# Minibinder design against a SUKH-4 immunity protein

The target is the SUKH-4 immunity protein of a Streptomycetaceae toxin-antitoxin system.

Target sequence: MPFIRTINSALTDPLPDGEAPIAGRAAYRALHQRGLPFVPVHTGGGYFALSLALPDGEVLVTDDNGQIANDAANHGAWLACFYAAPSSPYDADEDDVTEVYVGDGSLSFADDCAALADTLAGWIAARRADTGFVLAS

Starting binder: SLSMREYAFLYVFIQHIGGEALGLTPEQVAEIMRYAEENKNDPEFKKVRREGVKARFAYWRAQ

Structure prediction before any mutation:
């Protein structure tokens, strides 16, 4: 129980004096500021990703090492991919994974968070126009 | 004699599933973690590590 409360606190609660933020905190804020209601999900081994459910799949956000809880000072780059819902057991092809945002590692942490959030907002807006789906909030 | 891709995939899966679940000894886990640290800035390693992250999450979602 304390473990799950800890990730939500790390993303949203005021930080105690002297505590360094996890990288996912700024990304979470940037995404929510753009109306993208990503939530943390446990992906195994005590690691989390930020998730947004869509009618036909799910967007997962992590850094380039597959996590969100790294210290922000150690951040490399964000990665956001869309994972289409499986259509059948035979359809286990990786062709159903779309890279939506791939940080190149040259941006400052703040710029990488902004670029991630801007790119996802644009991608979702374009997807809504093409498919007619409505983002759940 | 693992390839760079194999090291990257094992590294990512170790983080999320654990080395024991993958049938790896502690010595093998240490070797894989060391390789990933030594190559963390290599553009080719970064590419295959990204592929490993995608594969791990595709696998995780299918469960």

All structures here are computer models, and every effect on binding is predicted from them rather than measured.

## The end of helix 3 and the face of helix 1

The first trial, Ala62→Arg near the end of the binder's helix 3, leaves predicted affinity about the same. Alanine has no steady contact, while arginine forms a salt bridge with the target's Asp95. Such a peripheral pair may be too exposed to water to add much. The starting design remains the parent sequence.

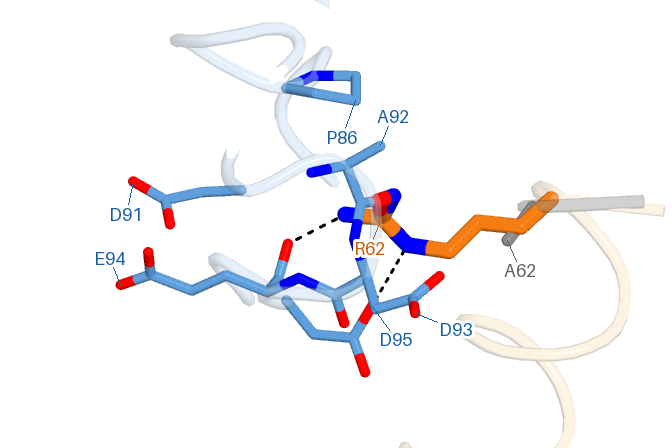
Ala62→Arg near the target's Asp93, Glu94 and Asp95, with the old side chain gray, the new one orange and target residues blue. These views use one predicted model apiece and draw its polar contacts as dashes; the discussion ignores those that don't recur across predictions.

His16→Phe, in helix 1, ranks level with the parent sequence and is not kept. Phenylalanine gives up histidine's hydrogen bonds to the target's Thr43 and Gly66 backbone. It still lies against Tyr47, rests on Gly66 and preserves the backbone-to-backbone bond with Gly45. New hydrogen bonds from the binder's Gln15 and Arg49 may offset the losses.

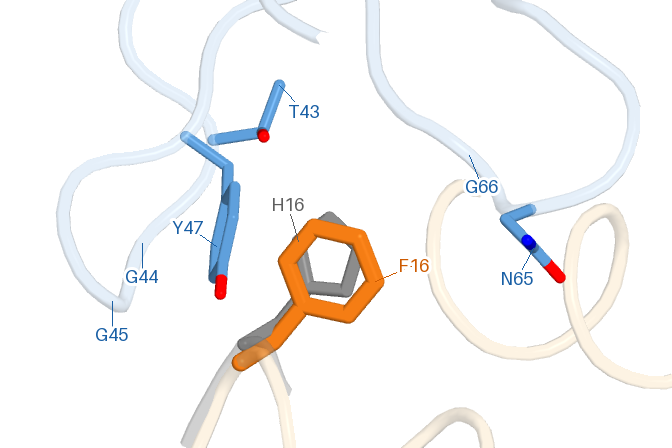
His16→Phe beside the target's Thr43, Gly45, Tyr47 and Gly66.

Phe9→His, also in helix 1, makes no appreciable difference to predicted binding. Neither ring holds a steady contact with the target, and Phe9 stays.

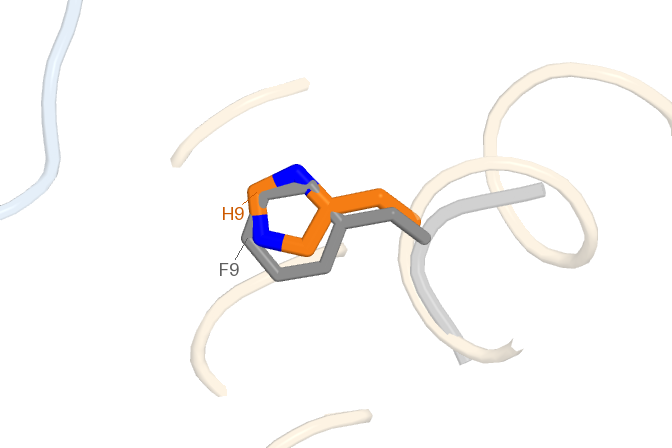
Phe9→His, with no target residue near enough to draw.

## Helix 3 against the target's strands and Asp64

Trp60→Asn is expected to reduce affinity. The binder's tryptophan covers the target's Val41, His42, Thr43 and Leu60 and hydrogen-bonds to the His42 backbone. Asparagine keeps none of this, suggesting that the patch needs a broad, largely nonpolar partner.

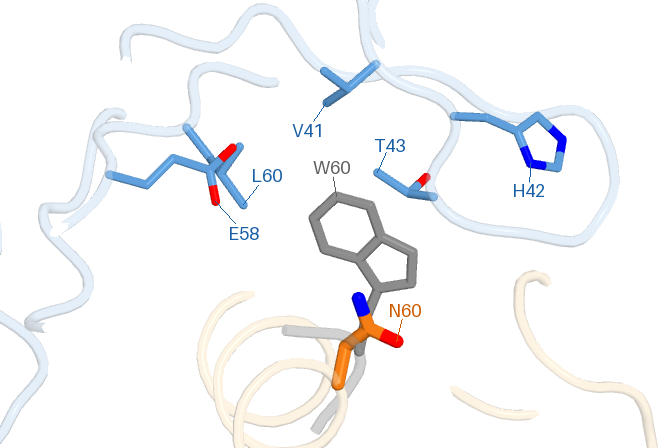
Trp60→Asn over the target's Val41, His42, Thr43 and Leu60.

With Arg61→Glu, predicted affinity falls sharply. Arginine pairs with the target's Glu58 and leans on Tyr83, whereas the variant cannot be placed on the target with confidence. Repulsion from Glu58 is a plausible cause, though there is no reliable structure to confirm it.

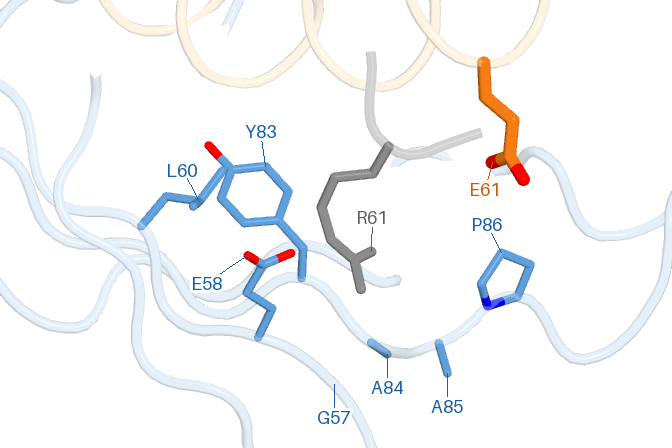
Arg61→Glu, overlaid on the earlier design's pose, near the target's Glu58 and Tyr83.

Arg49→Phe ranks far lower than the parent sequence. Arginine holds the target's Asp64 through a salt bridge and a hydrogen bond to its backbone. Phenylalanine can make neither and merely rests on Asn65, a poor exchange in so polar a loop. The binder's Tyr11, Val53 and Trp60 also lose contacts.

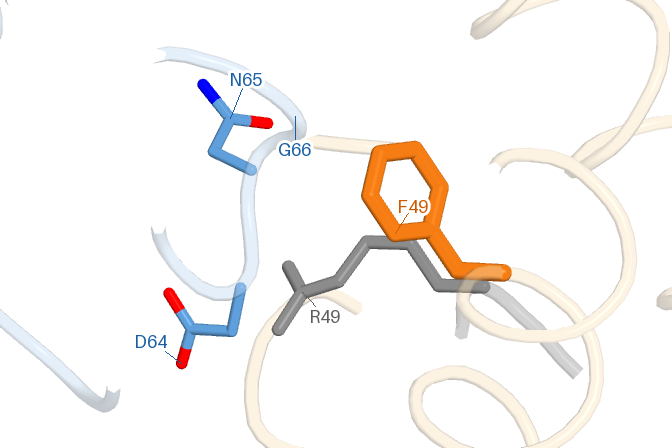
Arg49→Phe beside the target's Asp64, Asn65 and Gly66.

## Around the target's Tyr47 and Asn65

Gln15→Arg, in helix 1, is predicted to stabilize the complex. Glutamine only lies against the target's Tyr47. Arginine packs against and hydrogen-bonds to both Tyr47 and Asn65, engaging the Asn65 backbone too. Its length and hydrogen-bond donors probably let it tie the strand and loop together. This variant becomes the parent sequence.

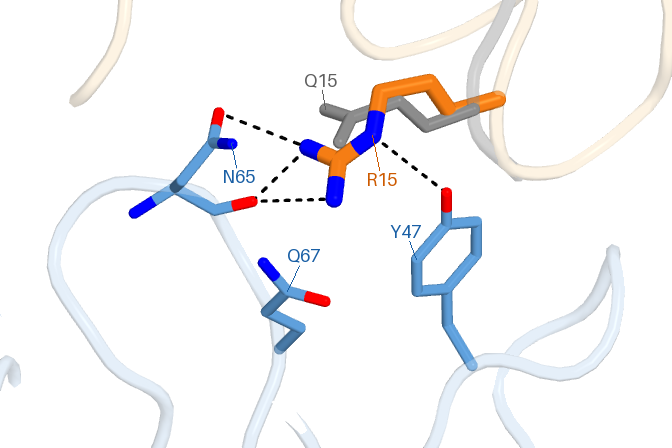
Gln15→Arg among the target's Tyr47, Asn65 and Gln67.

Next door, His16→Ser leaves the ranking essentially unchanged and is not adopted. Serine loses the contacts with the target's Thr43 and Tyr47 but retains the backbone bond to Gly45. Since phenylalanine is also tolerated, the main chain may matter more here than the side chain.

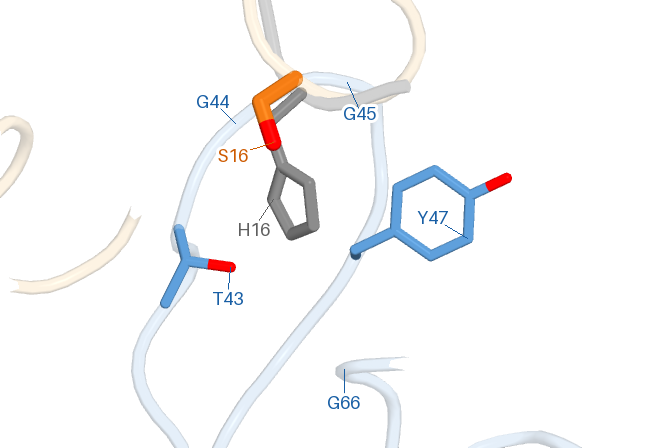
His16→Ser near the target's Thr43, Gly45 and Tyr47.

The Arg15→Asp variant is predicted to bind much more weakly. Aspartate still touches the target's Tyr47 and finds a hydrogen bond to Gln67, but loses arginine's bond to Tyr47 and its whole hold on Asn65. The binder's His16 also loses contacts, including the Gly45 bond. A short, negative side chain seems badly suited to this acidic target loop.

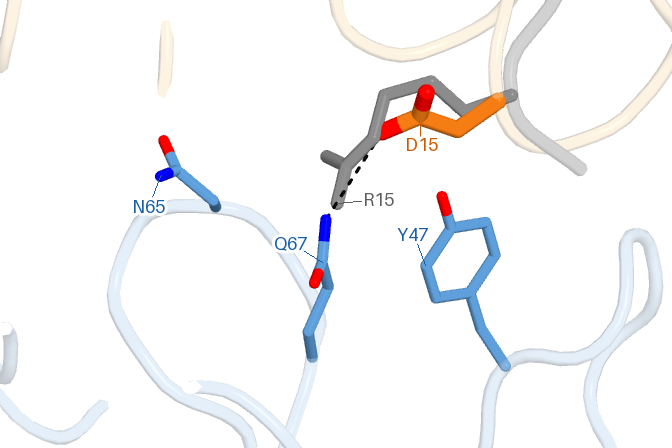
Arg15→Asp with the target's Tyr47, Asn65 and Gln67.

Arg15→Tyr ranks lower than the parent sequence. The ring settles against the target's Tyr47 and Gln67 but makes none of arginine's hydrogen bonds and leaves Asn65. Bulk alone apparently cannot replace those polar links.

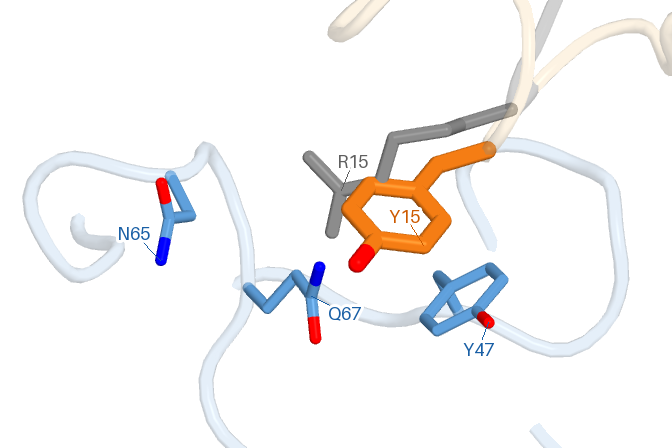
Arg15→Tyr with the target's Tyr47, Asn65 and Gln67.

In helix 3, Ala58→Trp has no clear effect on predicted affinity, so alanine stays. It touches only the target's Asp93, while tryptophan spreads over Tyr83, Ala92, Asp93 and Glu94 and bonds to the Asp93 backbone. The binder's Arg61 loses a hydrogen bond to the backbone of target Tyr83, which may cancel the gain.

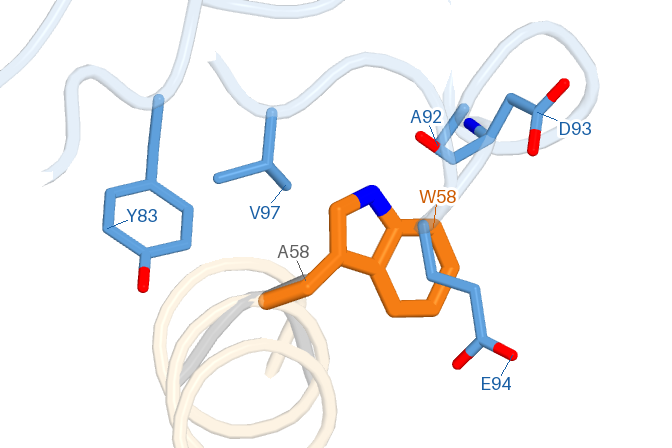
Ala58→Trp beside the target's Tyr83, Ala92, Asp93 and Glu94.

Back in helix 1, Arg15→Asn is predicted to destabilize the complex. Asparagine keeps only the packing against the target's Tyr47, much like the original glutamine. Though polar, it is probably too short to span Tyr47 and Asn65, and Arg15 is retained.

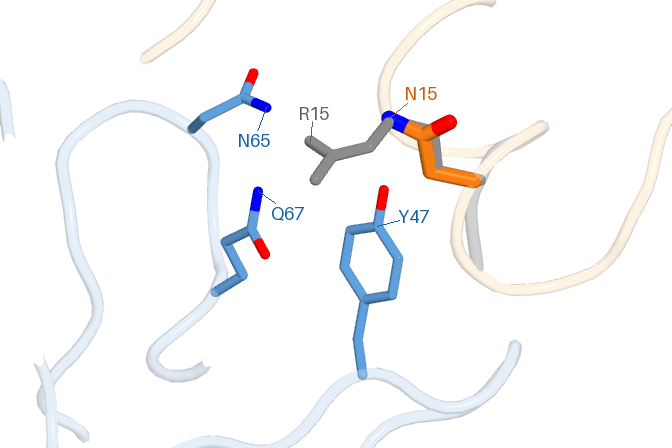
Arg15→Asn with the target's Tyr47, Asn65 and Gln67.

## The target's acidic flank

Lys54→Tyr, in helix 3, is expected to reduce affinity greatly. Lysine lies along the target's Cys81, Val97 and Glu99 and forms a salt bridge with Glu99. The variant yields no dependable binding arrangement. A rigid, neutral ring may suit neither the space nor the charge.

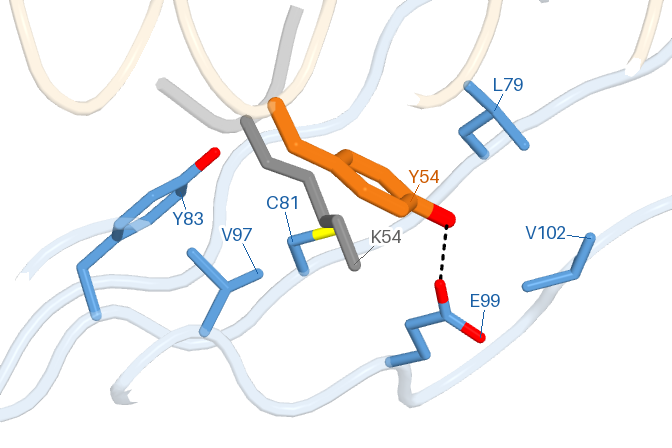
Lys54→Tyr near the target's Cys81, Val97 and Glu99.

Ala62→Arg, now tried with Arg15 in place, again ranks about the same and is left out. Alanine grazes the target's Ala92, and arginine only brushes Asp93. The earlier salt bridge to Asp95 does not recur, consistent with a loosely engaged edge position.

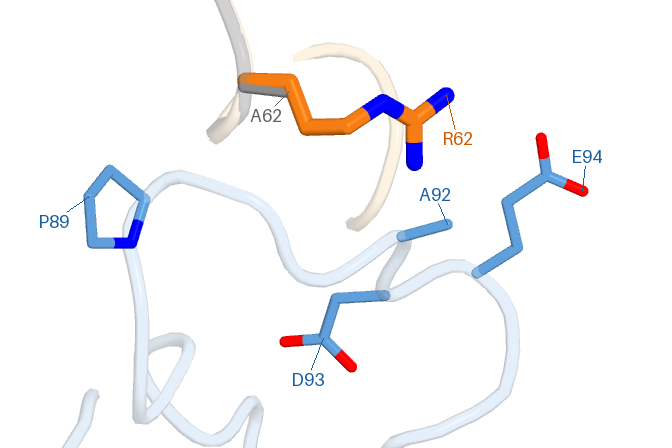
Ala62→Arg near the target's Ala92, Asp93 and Glu94.

Predicted affinity holds steady with Arg5→His, early in helix 1. Arginine's salt bridge to the target's Glu94 disappears, and histidine finds no lasting partner. This outlying charge pair seems to contribute little, and the parent sequence stands.

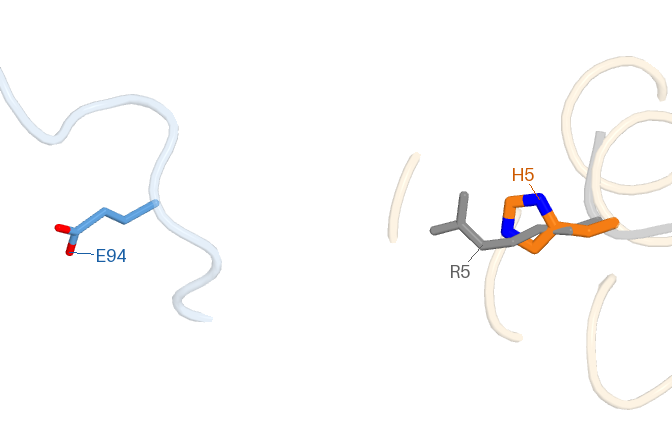
Arg5→His beside the target's Glu94.

Lys54→Arg ranks far lower, although it preserves the charge. Arginine keeps lysine's partners and adds the target's Tyr83 and a salt bridge to Glu94. However, the binder shifts: its Tyr11 lets go of target Asn65, and its Arg15 loses the hydrogen bond to target Tyr47. Together with the tyrosine result, this suggests that the site needs lysine's slim shape.

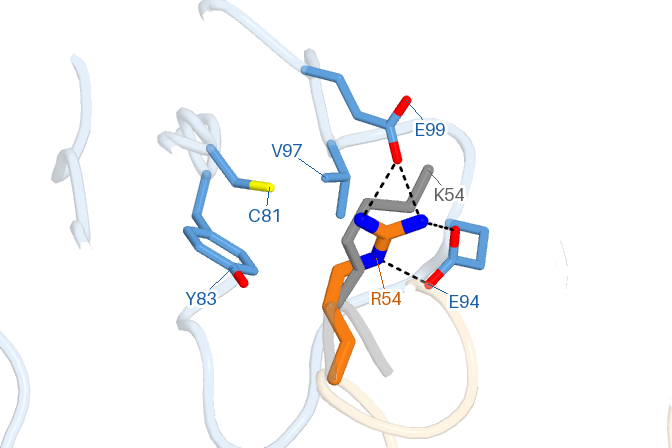
Lys54→Arg among the target's Cys81, Tyr83, Glu94, Val97 and Glu99.

## The middle of helix 3 and the Asp64–Gly66 loop

Phe57→Leu is predicted to bind about as tightly as the parent sequence and is not carried forward. Leucine loses the target's Thr62 but still meets Thr43, Leu60 and Tyr83. A sizable nonpolar side chain appears sufficient here, even without a ring.

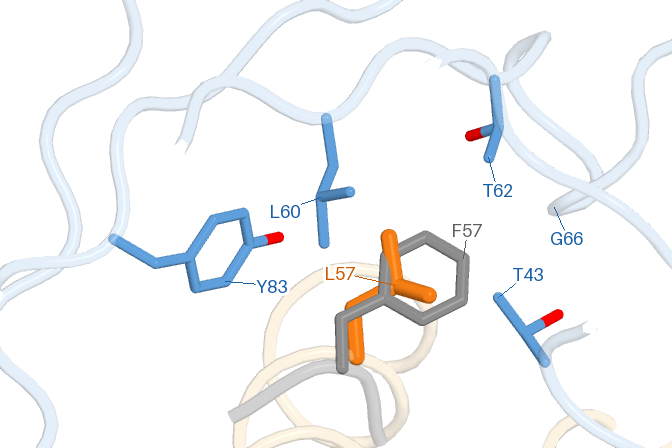
Phe57→Leu among the target's Thr43, Leu60, Thr62 and Tyr83.

With Val53→Ile, predicted affinity rises. Valine sits against the target's Gly66 and Leu79, and isoleucine keeps both while also reaching Asn65. The extra carbon probably fills a small gap without disturbing neighboring contacts. Ile53 joins Arg15 in the parent sequence.

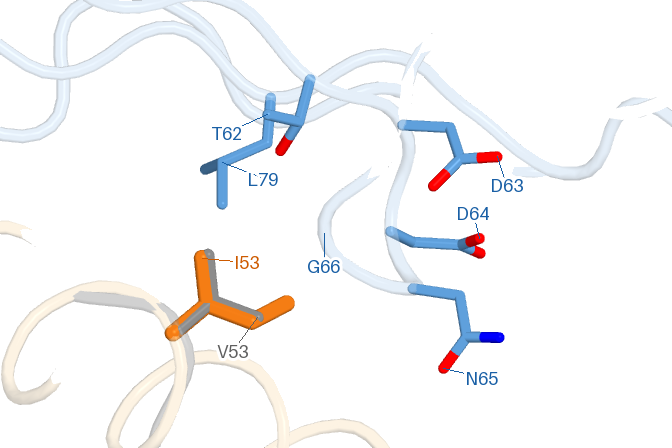
Val53→Ile beside the target's Asn65, Gly66 and Leu79.

Arg49→Asn is expected to reduce affinity and is not kept. Asparagine preserves the hydrogen bond to the backbone of target Asp64, but loses the salt bridge and the packing on Asn65. The binder's Arg15 and His16 also shed hydrogen bonds. Like phenylalanine, it points to a need for a long, positive side chain here.

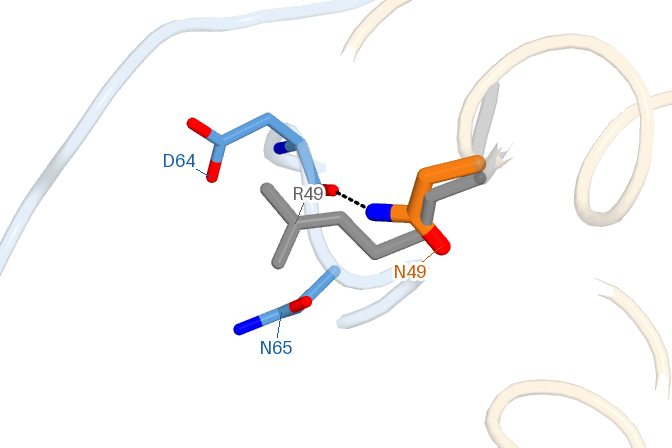
Arg49→Asn beside the target's Asp64 and Asn65.

## The complete interface

The best design carries Gln15→Arg and Val53→Ile. It ranks far higher than the start, and its interface is predicted with confidence.

Final binder: SLSMREYAFLYVFIRHIGGEALGLTPEQVAEIMRYAEENKNDPEFKKVRREGIKARFAYWRAQ

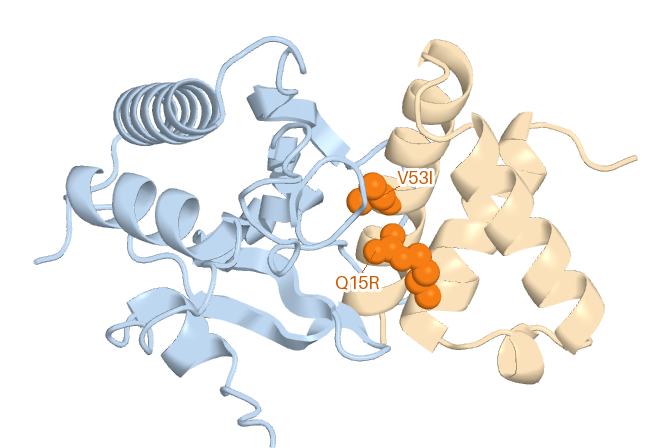
The final complex, with the target pale blue, the binder pale orange and the changed side chains as orange spheres.

The predictions favor a binder that surrounds the target's Asp64–Gly66 loop while laying helix 3 across the neighboring strands. At the loop, they favor arginine at binder position 15 to link Tyr47 and Asn65, arginine at 49 to pair with Asp64, and isoleucine at 53 for close packing. On the strands, they favor lysine at 54 facing Glu99, arginine at 61 facing Glu58, and tryptophan at 60 over the Val41–Thr43 stretch. Either phenylalanine or leucine serves at 57.

Binder position 16 tolerates quite different side chains, and the changes tried at 5, 9, 58 and 62 make little predicted difference. The models argue against acidic residues at 15 or 61, neutral replacements at 15 or 49, a small polar residue at 60, and bulkier side chains at 54, even a positively charged one.